Designing a minibinder against a GIY-YIG domain-containing protein

The target is a GIY-YIG domain-containing protein from Alphaproteobacteria.

Target sequence: MAFPSPQRSPLASILAGLPPPPAPLGHVWGDDGAGYRYRFAVYDIHACPSAPNAVYIFAALQGLTYVPLYVGRAEALSRRLSDHERRDEAIRRGARYLLVHVPGVSDPVGYAEAERRLIRHYAPTLNEQHNPLAALLAR

Starting binder sequence: MSKKEILFRLLKIIKEVIREFKEKGYLSDEYAERAERILDNQHDELASSDDDEDVDVAYFFLYELARYLESIAIERYAA

Structure prediction before any mutation:
Amino acid sequence: MAFPSPQRSPLASILAGLPPPPAPLGHVWGDDGAGYRYRFAVYDIHACPSAPNAVYIFAALQGLTYVPLYVGRAEALSRRLSDHERRDEAIRRGARYLLVHVPGVSDPVGYAEAERRLIRHYAPTLNEQHNPLAALLAR
Amino acid sequence: MSKKEILFRLLKIIKEVIREFKEKGYLSDEYAERAERILDNQHDELASSDDDEDVDVAYFFLYELARYLESIAIERYAA
């Protein structure tokens, strides 16, 4: 007997008629040094995904390791990225990727707390230059 | 049908699926309650906005949530 077909799902029917959002290049896990792991979607540094309530990272790739140069947060990521002075500076310092984490329904860590933890853990150069008190507290 | 009207339809379907999956035990009560709160906030933001970017932000979230719920349905039907 054939297995049930996907068309039994009402979600499958409606999704088939919708253009998907732009796909990321891939995914990577990041740690916050406090026992939580974040799944980041990886985009080209020039992308402007429409992610809500996102924590994001401008990152360089050194070997096989992403190196955070700036960590930020946004309620509407694409709006934040449309005029972002730190992106140009990050690109000059070698950033090639935009990493985006949107907390899921079950995530105990919201995007503002994620931002604080990631800044504290990675101490990104561009966050330290523009917010020395936060960088000191993150140590 | 406008993009906004499509999103309201999608939101309604997602809420019905979440309630069904909660009843069937596919989702915990905690997950379902948090998801419904988030969806109600998304509905209010979408209803109060005429900005195309707010629509795109809602689209991103609702599409990805629908994909997640569909993956649960597929796993349960395959079992």

Nothing here is measured in the laboratory; all structures and binding effects are computed predictions.

1. Problem: What does V17T, in helix 1 of the binder, do to the starting design? Solution: The modelled interaction gets stronger, and this variant becomes the current lead. The starting design cannot be placed reliably on the target, whereas the variant can, with Thr17 grazing target Leu11. Threonine keeps valine's branched shape and adds polarity, but so faint a contact does not explain the gain.

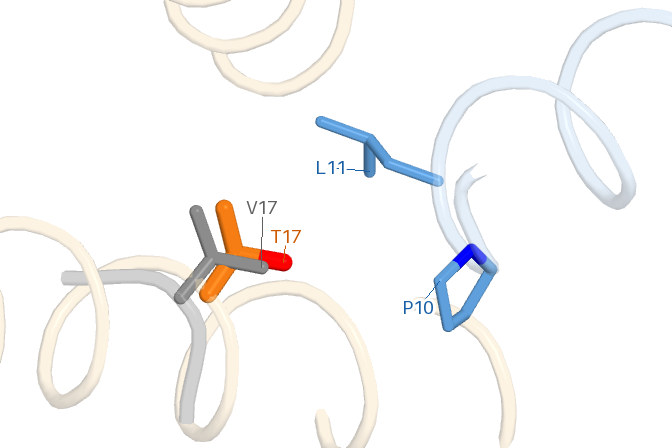
V17T beside target Pro10 and Leu11, with the old side chain gray, the new one orange and target residues blue. Only one of the repeated predictions is pictured each time, with dashes for its possible hydrogen bonds; a bond that most other predictions lack is treated as absent in the text.

2. Problem: How does the current lead respond to R34L in helix 2? Solution: The substitution is predicted to be very harmful and is dropped. Arg34 rests against target Val105 and hydrogen-bonds to its backbone; with Leu34, no reliable binding arrangement emerges. Leucine's side chain cannot donate a hydrogen bond, which probably matters along this target loop.

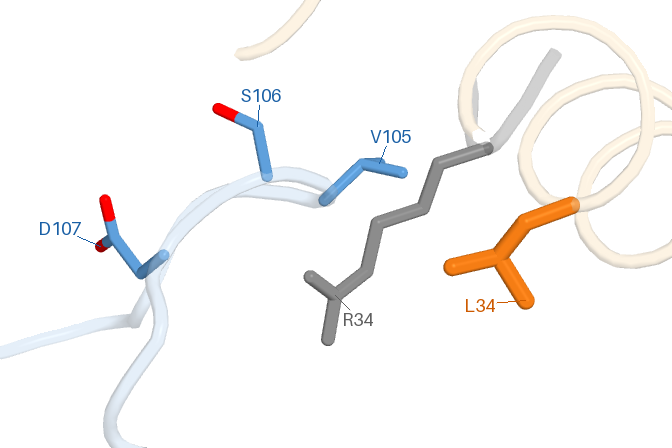
R34L near target Val105, Ser106 and Asp107.

3. Problem: What follows from F60L in helix 3? Solution: The modelled interaction gets much weaker, so Phe60 stays. Its ring nestles among target Pro21, Ser50, Ala51 and Pro52, while the leucine variant has no settled position. Aromatic faces stack well against prolines, and leucine, though hydrophobic, may be too small to span these loops.

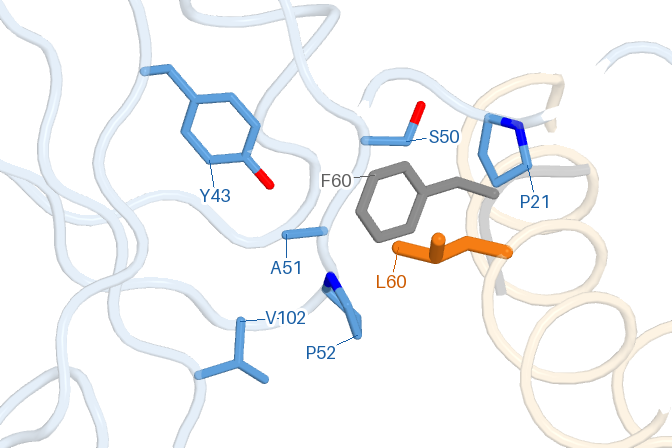
F60L among target Pro21, Tyr43, Ser50, Ala51, Pro52 and Val102.

4. Problem: Y63I puts a branched aliphatic side chain one turn further along helix 3. How does it fare? Solution: It is computed to be strongly unfavorable and is discarded. Tyr63 covers a nonpolar patch formed by target Leu15, Leu18, Pro20 and Pro21. With Ile63 the placement becomes uncertain, plausibly because isoleucine lacks the ring's reach and breadth.

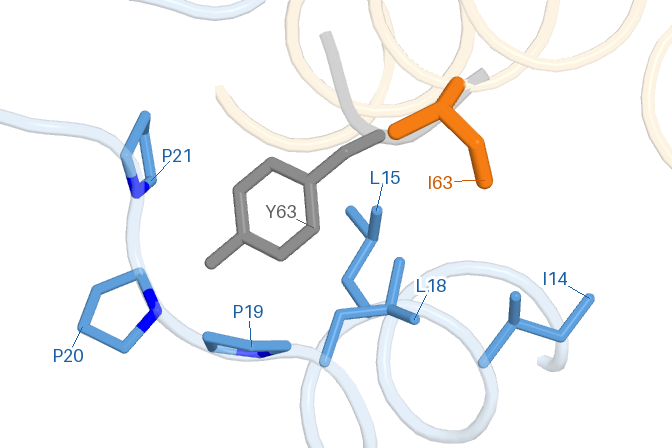
Y63I beside target Leu15, Leu18, Pro20 and Pro21.

5. Problem: Does A35T, in helix 2, make a difference? Solution: It is predicted to be harmful, and Ala35 remains. The alanine just brushes target Val105, and the threonine variant lacks a dependable binding mode. Crowding or threonine's poorer fit to a helix could be responsible, but the contact alone cannot tell us.

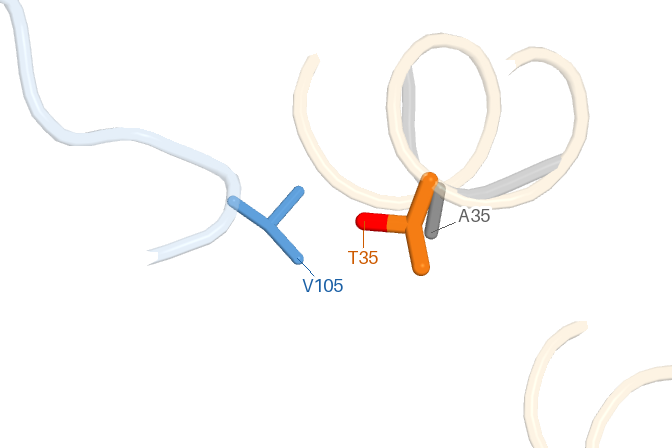
A35T near target Val105, with the variant superimposed on the earlier design's pose.

6. Problem: What happens when R67K exchanges one positive side chain for another in helix 3? Solution: The substitution is predicted to be harmless but brings no gain, so the current lead keeps Arg67. Both residues lie against target Leu15, although binder Glu70 loses its contact with target Ala12 in the variant. The hydrocarbon stem common to arginine and lysine probably supplies what Leu15 needs.

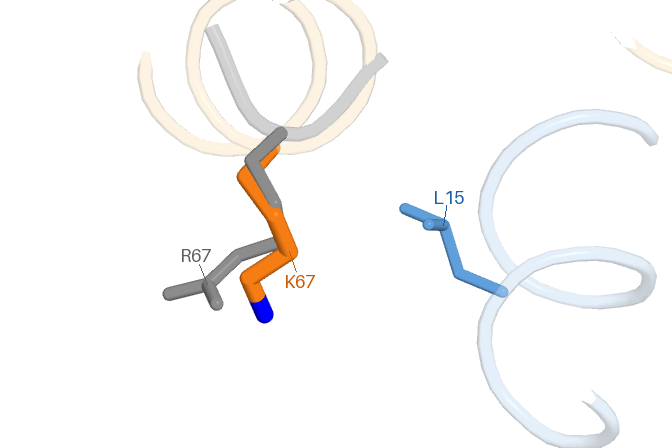
R67K next to target Leu15.

7. Problem: Y31F removes a hydroxyl group from helix 2. What is the effect? Solution: The modelled interaction gets far weaker, and the variant is set aside. Tyr31 leans on target Val105, yet the Phe31 variant cannot be positioned with confidence despite keeping the ring. The hydroxyl has no evident hydrogen bond to the target, so the contacts leave this loss unexplained.

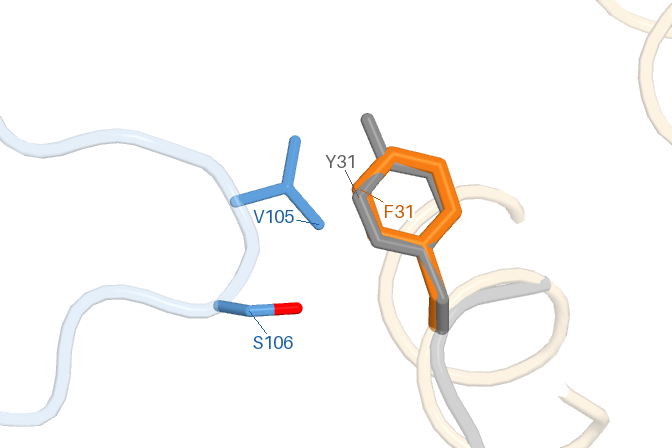
Y31F near target Val105 and Ser106, overlaid on the earlier design's pose.

8. Problem: How do V57I and F60S, both in helix 3, perform together? Solution: The pair is computed to be unfavorable, and neither is kept. Val57 meets target Ser50, Pro52 and Ala76, and Phe60 bridges target Pro21 and the Ser50 to Pro52 loop; the variant finds no clear position. Loss of the ring is a likely cause given F60L, though the effect of Ile57 is not isolated.

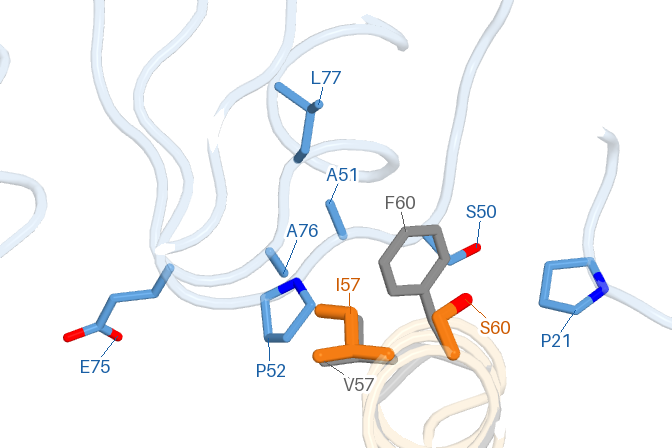
V57I and F60S near target Pro21, Ser50, Pro52 and Ala76, superimposed on the earlier design's pose.

9. Problem: What comes of combining I14V in helix 1 with Y31R in helix 2? Solution: This is predicted to be very harmful, leaving the current lead unchanged. Binder Ile14 lightly contacts target Leu11, and Tyr31 sits against target Val105; after the substitutions, the complex is poorly defined. Position 31 has already proved sensitive, but shortening Ile14 may also contribute.

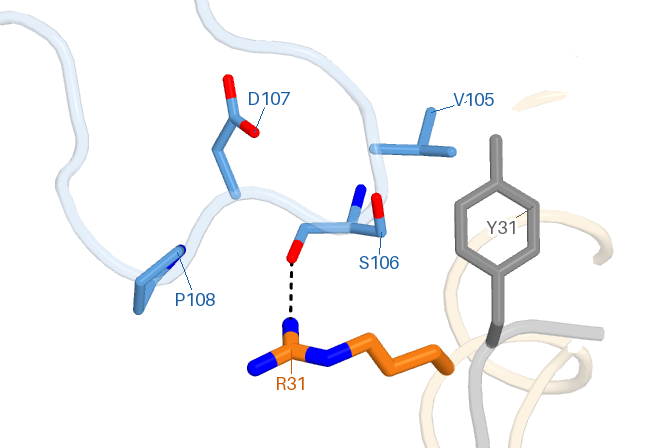
Y31R beside target Val105, Ser106, Asp107 and Pro108.

10. Problem: Where do D56Q and A66M, both in helix 3, take the design? Solution: The modelled interaction gets much weaker, and both are dropped. Asp56 skims target Ser50, while Ala66 fits against target Leu11 and Leu15. The variant has no trustworthy placement. Methionine may overfill a space suited to a methyl group, although the two effects cannot be separated.

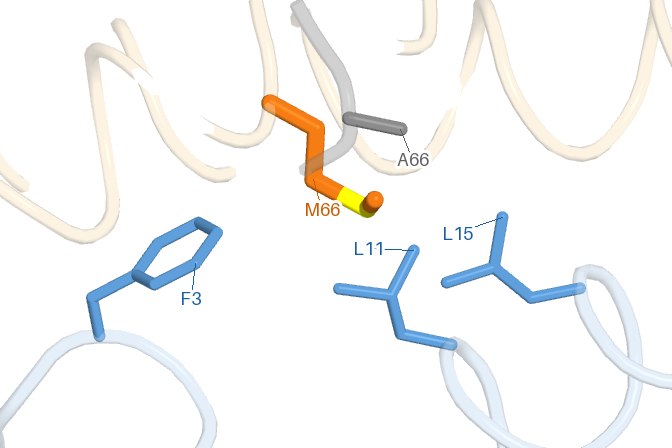
A66M near target Phe3, Leu11 and Leu15.

11. Problem: What results from T17S in helix 1 together with D54N in helix 3? Solution: The combination is computed to be highly unfavorable and is not adopted. Thr17 has a slight contact with target Leu11, and Asp54 forms a salt bridge with target Arg79; the variant's binding mode is uncertain. Neutral asparagine cannot preserve that charge pair, a plausible cause, though Ser17 may share the blame.

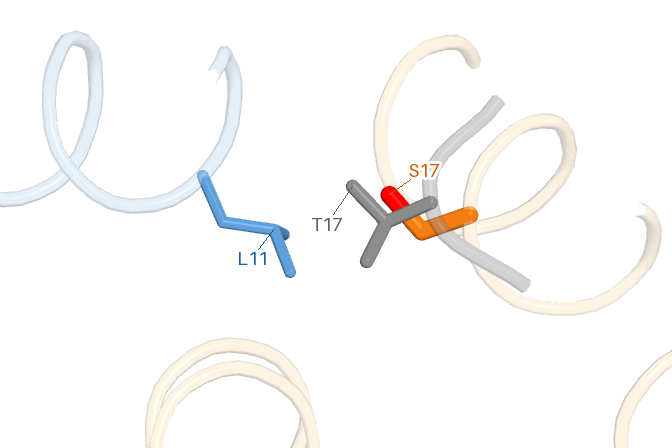
T17S beside target Leu11.

12. Problem: V57S introduces a small polar side chain into helix 3. How does the design respond? Solution: The substitution is predicted to be helpful and joins Thr17 in the current lead. Val57 contacts target Ser50, Pro52 and Ala76, whereas Ser57 retains only Pro52. More contact is therefore not always better: a smaller, polar residue may sit more comfortably beside this target loop.

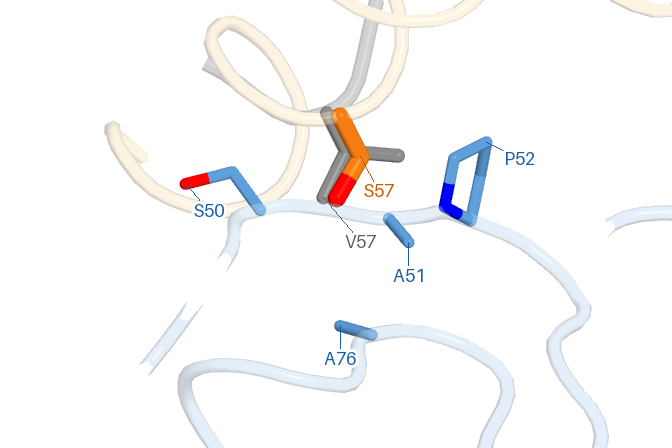
V57S among target Ser50, Ala51, Pro52 and Ala76.

13. Problem: What does a negative charge in helix 2, through Y31D, do to this lead? Solution: The modelled interaction gets far weaker, so Tyr31 stays. Its ring lies against target Val105, and the aspartate variant cannot be located reliably on the target. In this background, a short charged side chain seems unable to replace that nonpolar contact.

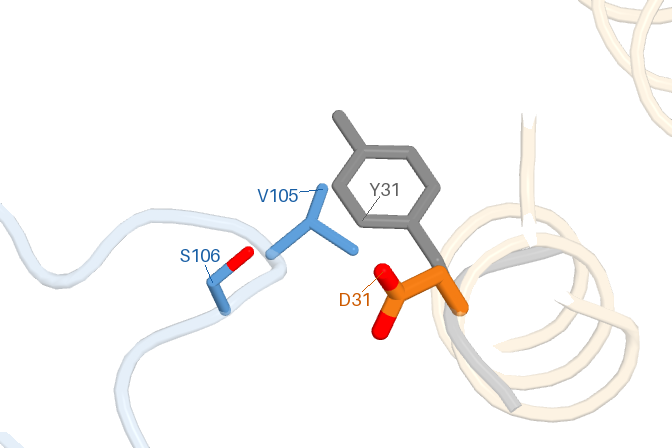
Y31D near target Val105 and Ser106, overlaid on the earlier design's pose.

14. Problem: How does R9Y, in helix 1, turn out? Solution: It is computed to be unfavorable and is left behind. Arg9 only grazes target Ile14, yet with tyrosine the binder loses its well-defined position. Such a marginal contact offers little explanation.

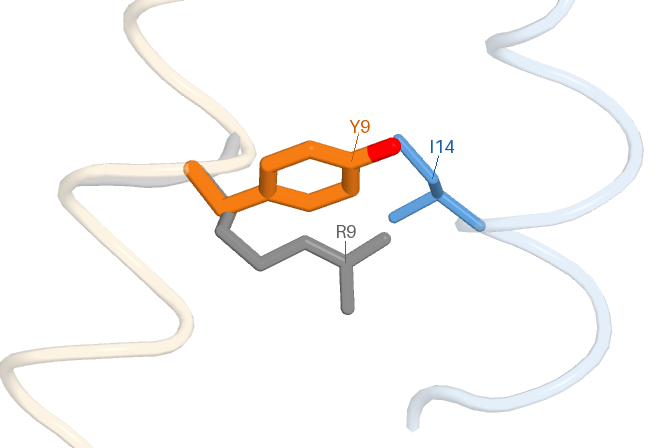
R9Y next to target Ile14.

15. Problem: In helix 3, D56N removes a negative charge and Y68E adds one. What is the net result? Solution: The modelled interaction gets stronger, and both enter the current lead. Asn56 brushes target Ser50 just as aspartate does. Tyr68 has no consistent target contact, while Glu68 just reaches target Ser106. Reaching that loop may help, but the contacts are faint and neither substitution can be credited alone.

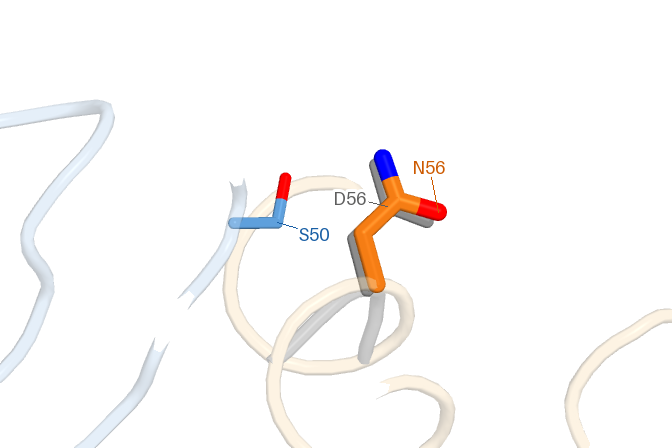
D56N beside target Ser50.

16. Problem: What happens with I13M in helix 1 and N56Q in helix 3? Solution: The pair is predicted to be harmful, so Ile13 and Asn56 remain. Ile13 fits against target Pro10, Leu11 and Ile14, whereas Met13 keeps only Pro10. Gln56 makes fuller contact with target Ser50 than Asn56 does. Lost packing along the target helix is the likelier cause, though glutamine could carry its own cost.

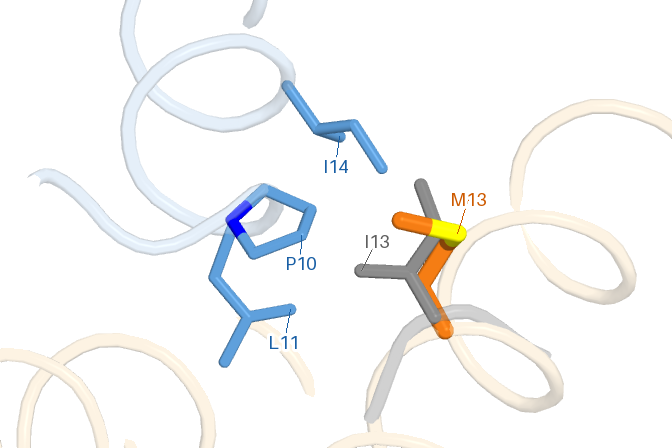
I13M near target Pro10, Leu11 and Ile14.

17. Problem: With Asn56 and Glu68 now present, how does Y31D in helix 2 fare? Solution: It is again computed to be strongly unfavorable and is not kept. Tyrosine's firm contact with target Val105 gives way to glancing contacts with Val105 and Ser106. Binder Glu68 gains packing and a backbone hydrogen bond at target Val105, and binder Glu70 hydrogen-bonds to target Ser9. However, binder Ile38 and Tyr59 lose their contacts with target Val105 and Pro21, respectively. The new bonds apparently do not repay the lost packing.

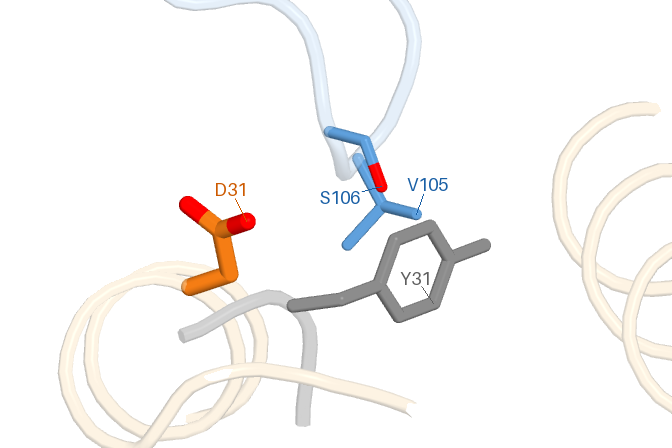
Y31D beside target Val105 and Ser106.

18. Problem: What follows when Y31D in helix 2 comes with F61R and E70D in helix 3? Solution: The modelled interaction gets much stronger, and all three pass into the current lead. Asp31 lies against target Val105, as tyrosine does, and also against Ser106. Phe61 only skims target Pro52, Val102 and Pro103, whereas Arg61 presses against the first two and hydrogen-bonds to the Pro103 backbone. Asp70 preserves glutamate's contact with target Ala12. Binder Arg34 gains packing with target Asp107 and Pro108, and binder Glu68 with target Gly104, while binder Ile38, Ser57 and Tyr59 lose contact with target Val105, Pro52 and Leu18, respectively. Arginine's long stem and polar tip may seat the binder so that Asp31 fits, but no variant isolates Arg61 or Asp70, and Asp31 may be merely tolerated.

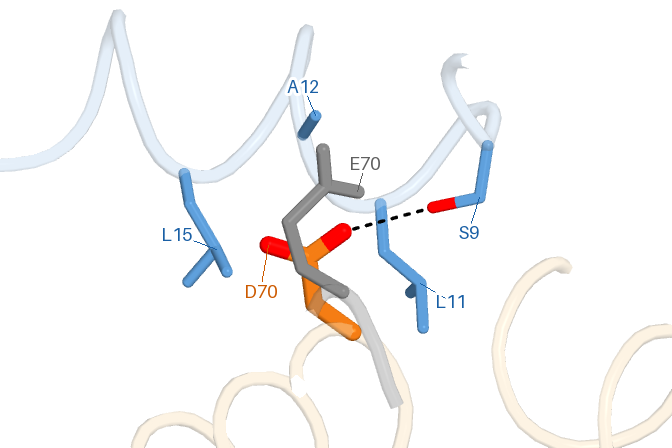
E70D near target Ser9, Leu11, Ala12 and Leu15.

Variant 18 is the best design overall, carrying V17T, Y31D, D56N, V57S, F61R, Y68E and E70D. Its interface is confidently predicted, and its modelled interaction is much stronger than that of the starting design.

Final binder sequence: MSKKEILFRLLKIIKETIREFKEKGYLSDEDAERAERILDNQHDELASSDDDEDVNSAYFRLYELARELDSIAIERYAA

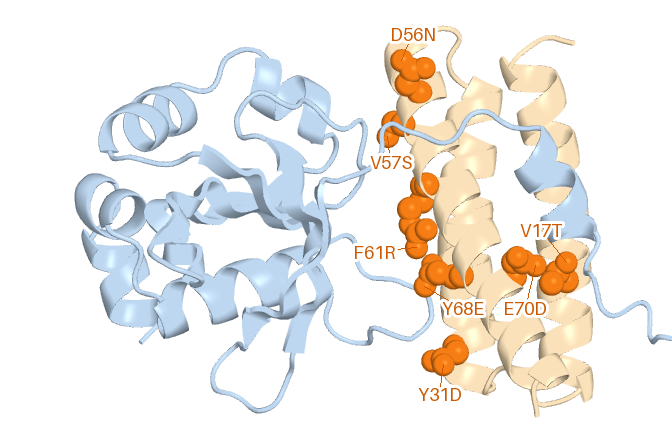
The whole final complex, with the target pale blue, the binder pale orange and side chains that differ from the start as orange spheres.

What, then, does this target want from a binder? Along its helix from Pro10 to Leu15, the predictions favor closely fitted nonpolar surface, supplied by binder Leu10, Ile13, Ala66, Leu69 and the stem of arginine or lysine at 67, with threonine preferred to valine at 17. On the neighboring proline-rich target loops, they favor the aromatic rings of binder Phe60 and Tyr63.

Elsewhere, the predictions favor side chains that bond to the target's loop backbone. In the final model, binder Arg34, Arg61 and Glu68 combine packing with hydrogen bonds along target Val102 to Pro108, while binder Ser57 and Tyr59 bond to the backbone at target Ser50 and Pro19. Acidic residues suit the region around target Arg79: binder Asp51 and Asp54 form salt bridges with it, and binder Glu53 hydrogen-bonds to target Ser50 and Ser78.

The predictions disfavor removing the binder's rings at 60 and 63, or placing leucine at 34, threonine at 35 or tyrosine at 9. Methionine at 13 or 66 and a neutral residue at 54 are also suspect, though seen only in paired substitutions. Position 31 depends on context: every lone replacement of tyrosine tried is predicted to be very harmful, and aspartate is accommodated only alongside Arg61 and Asp70.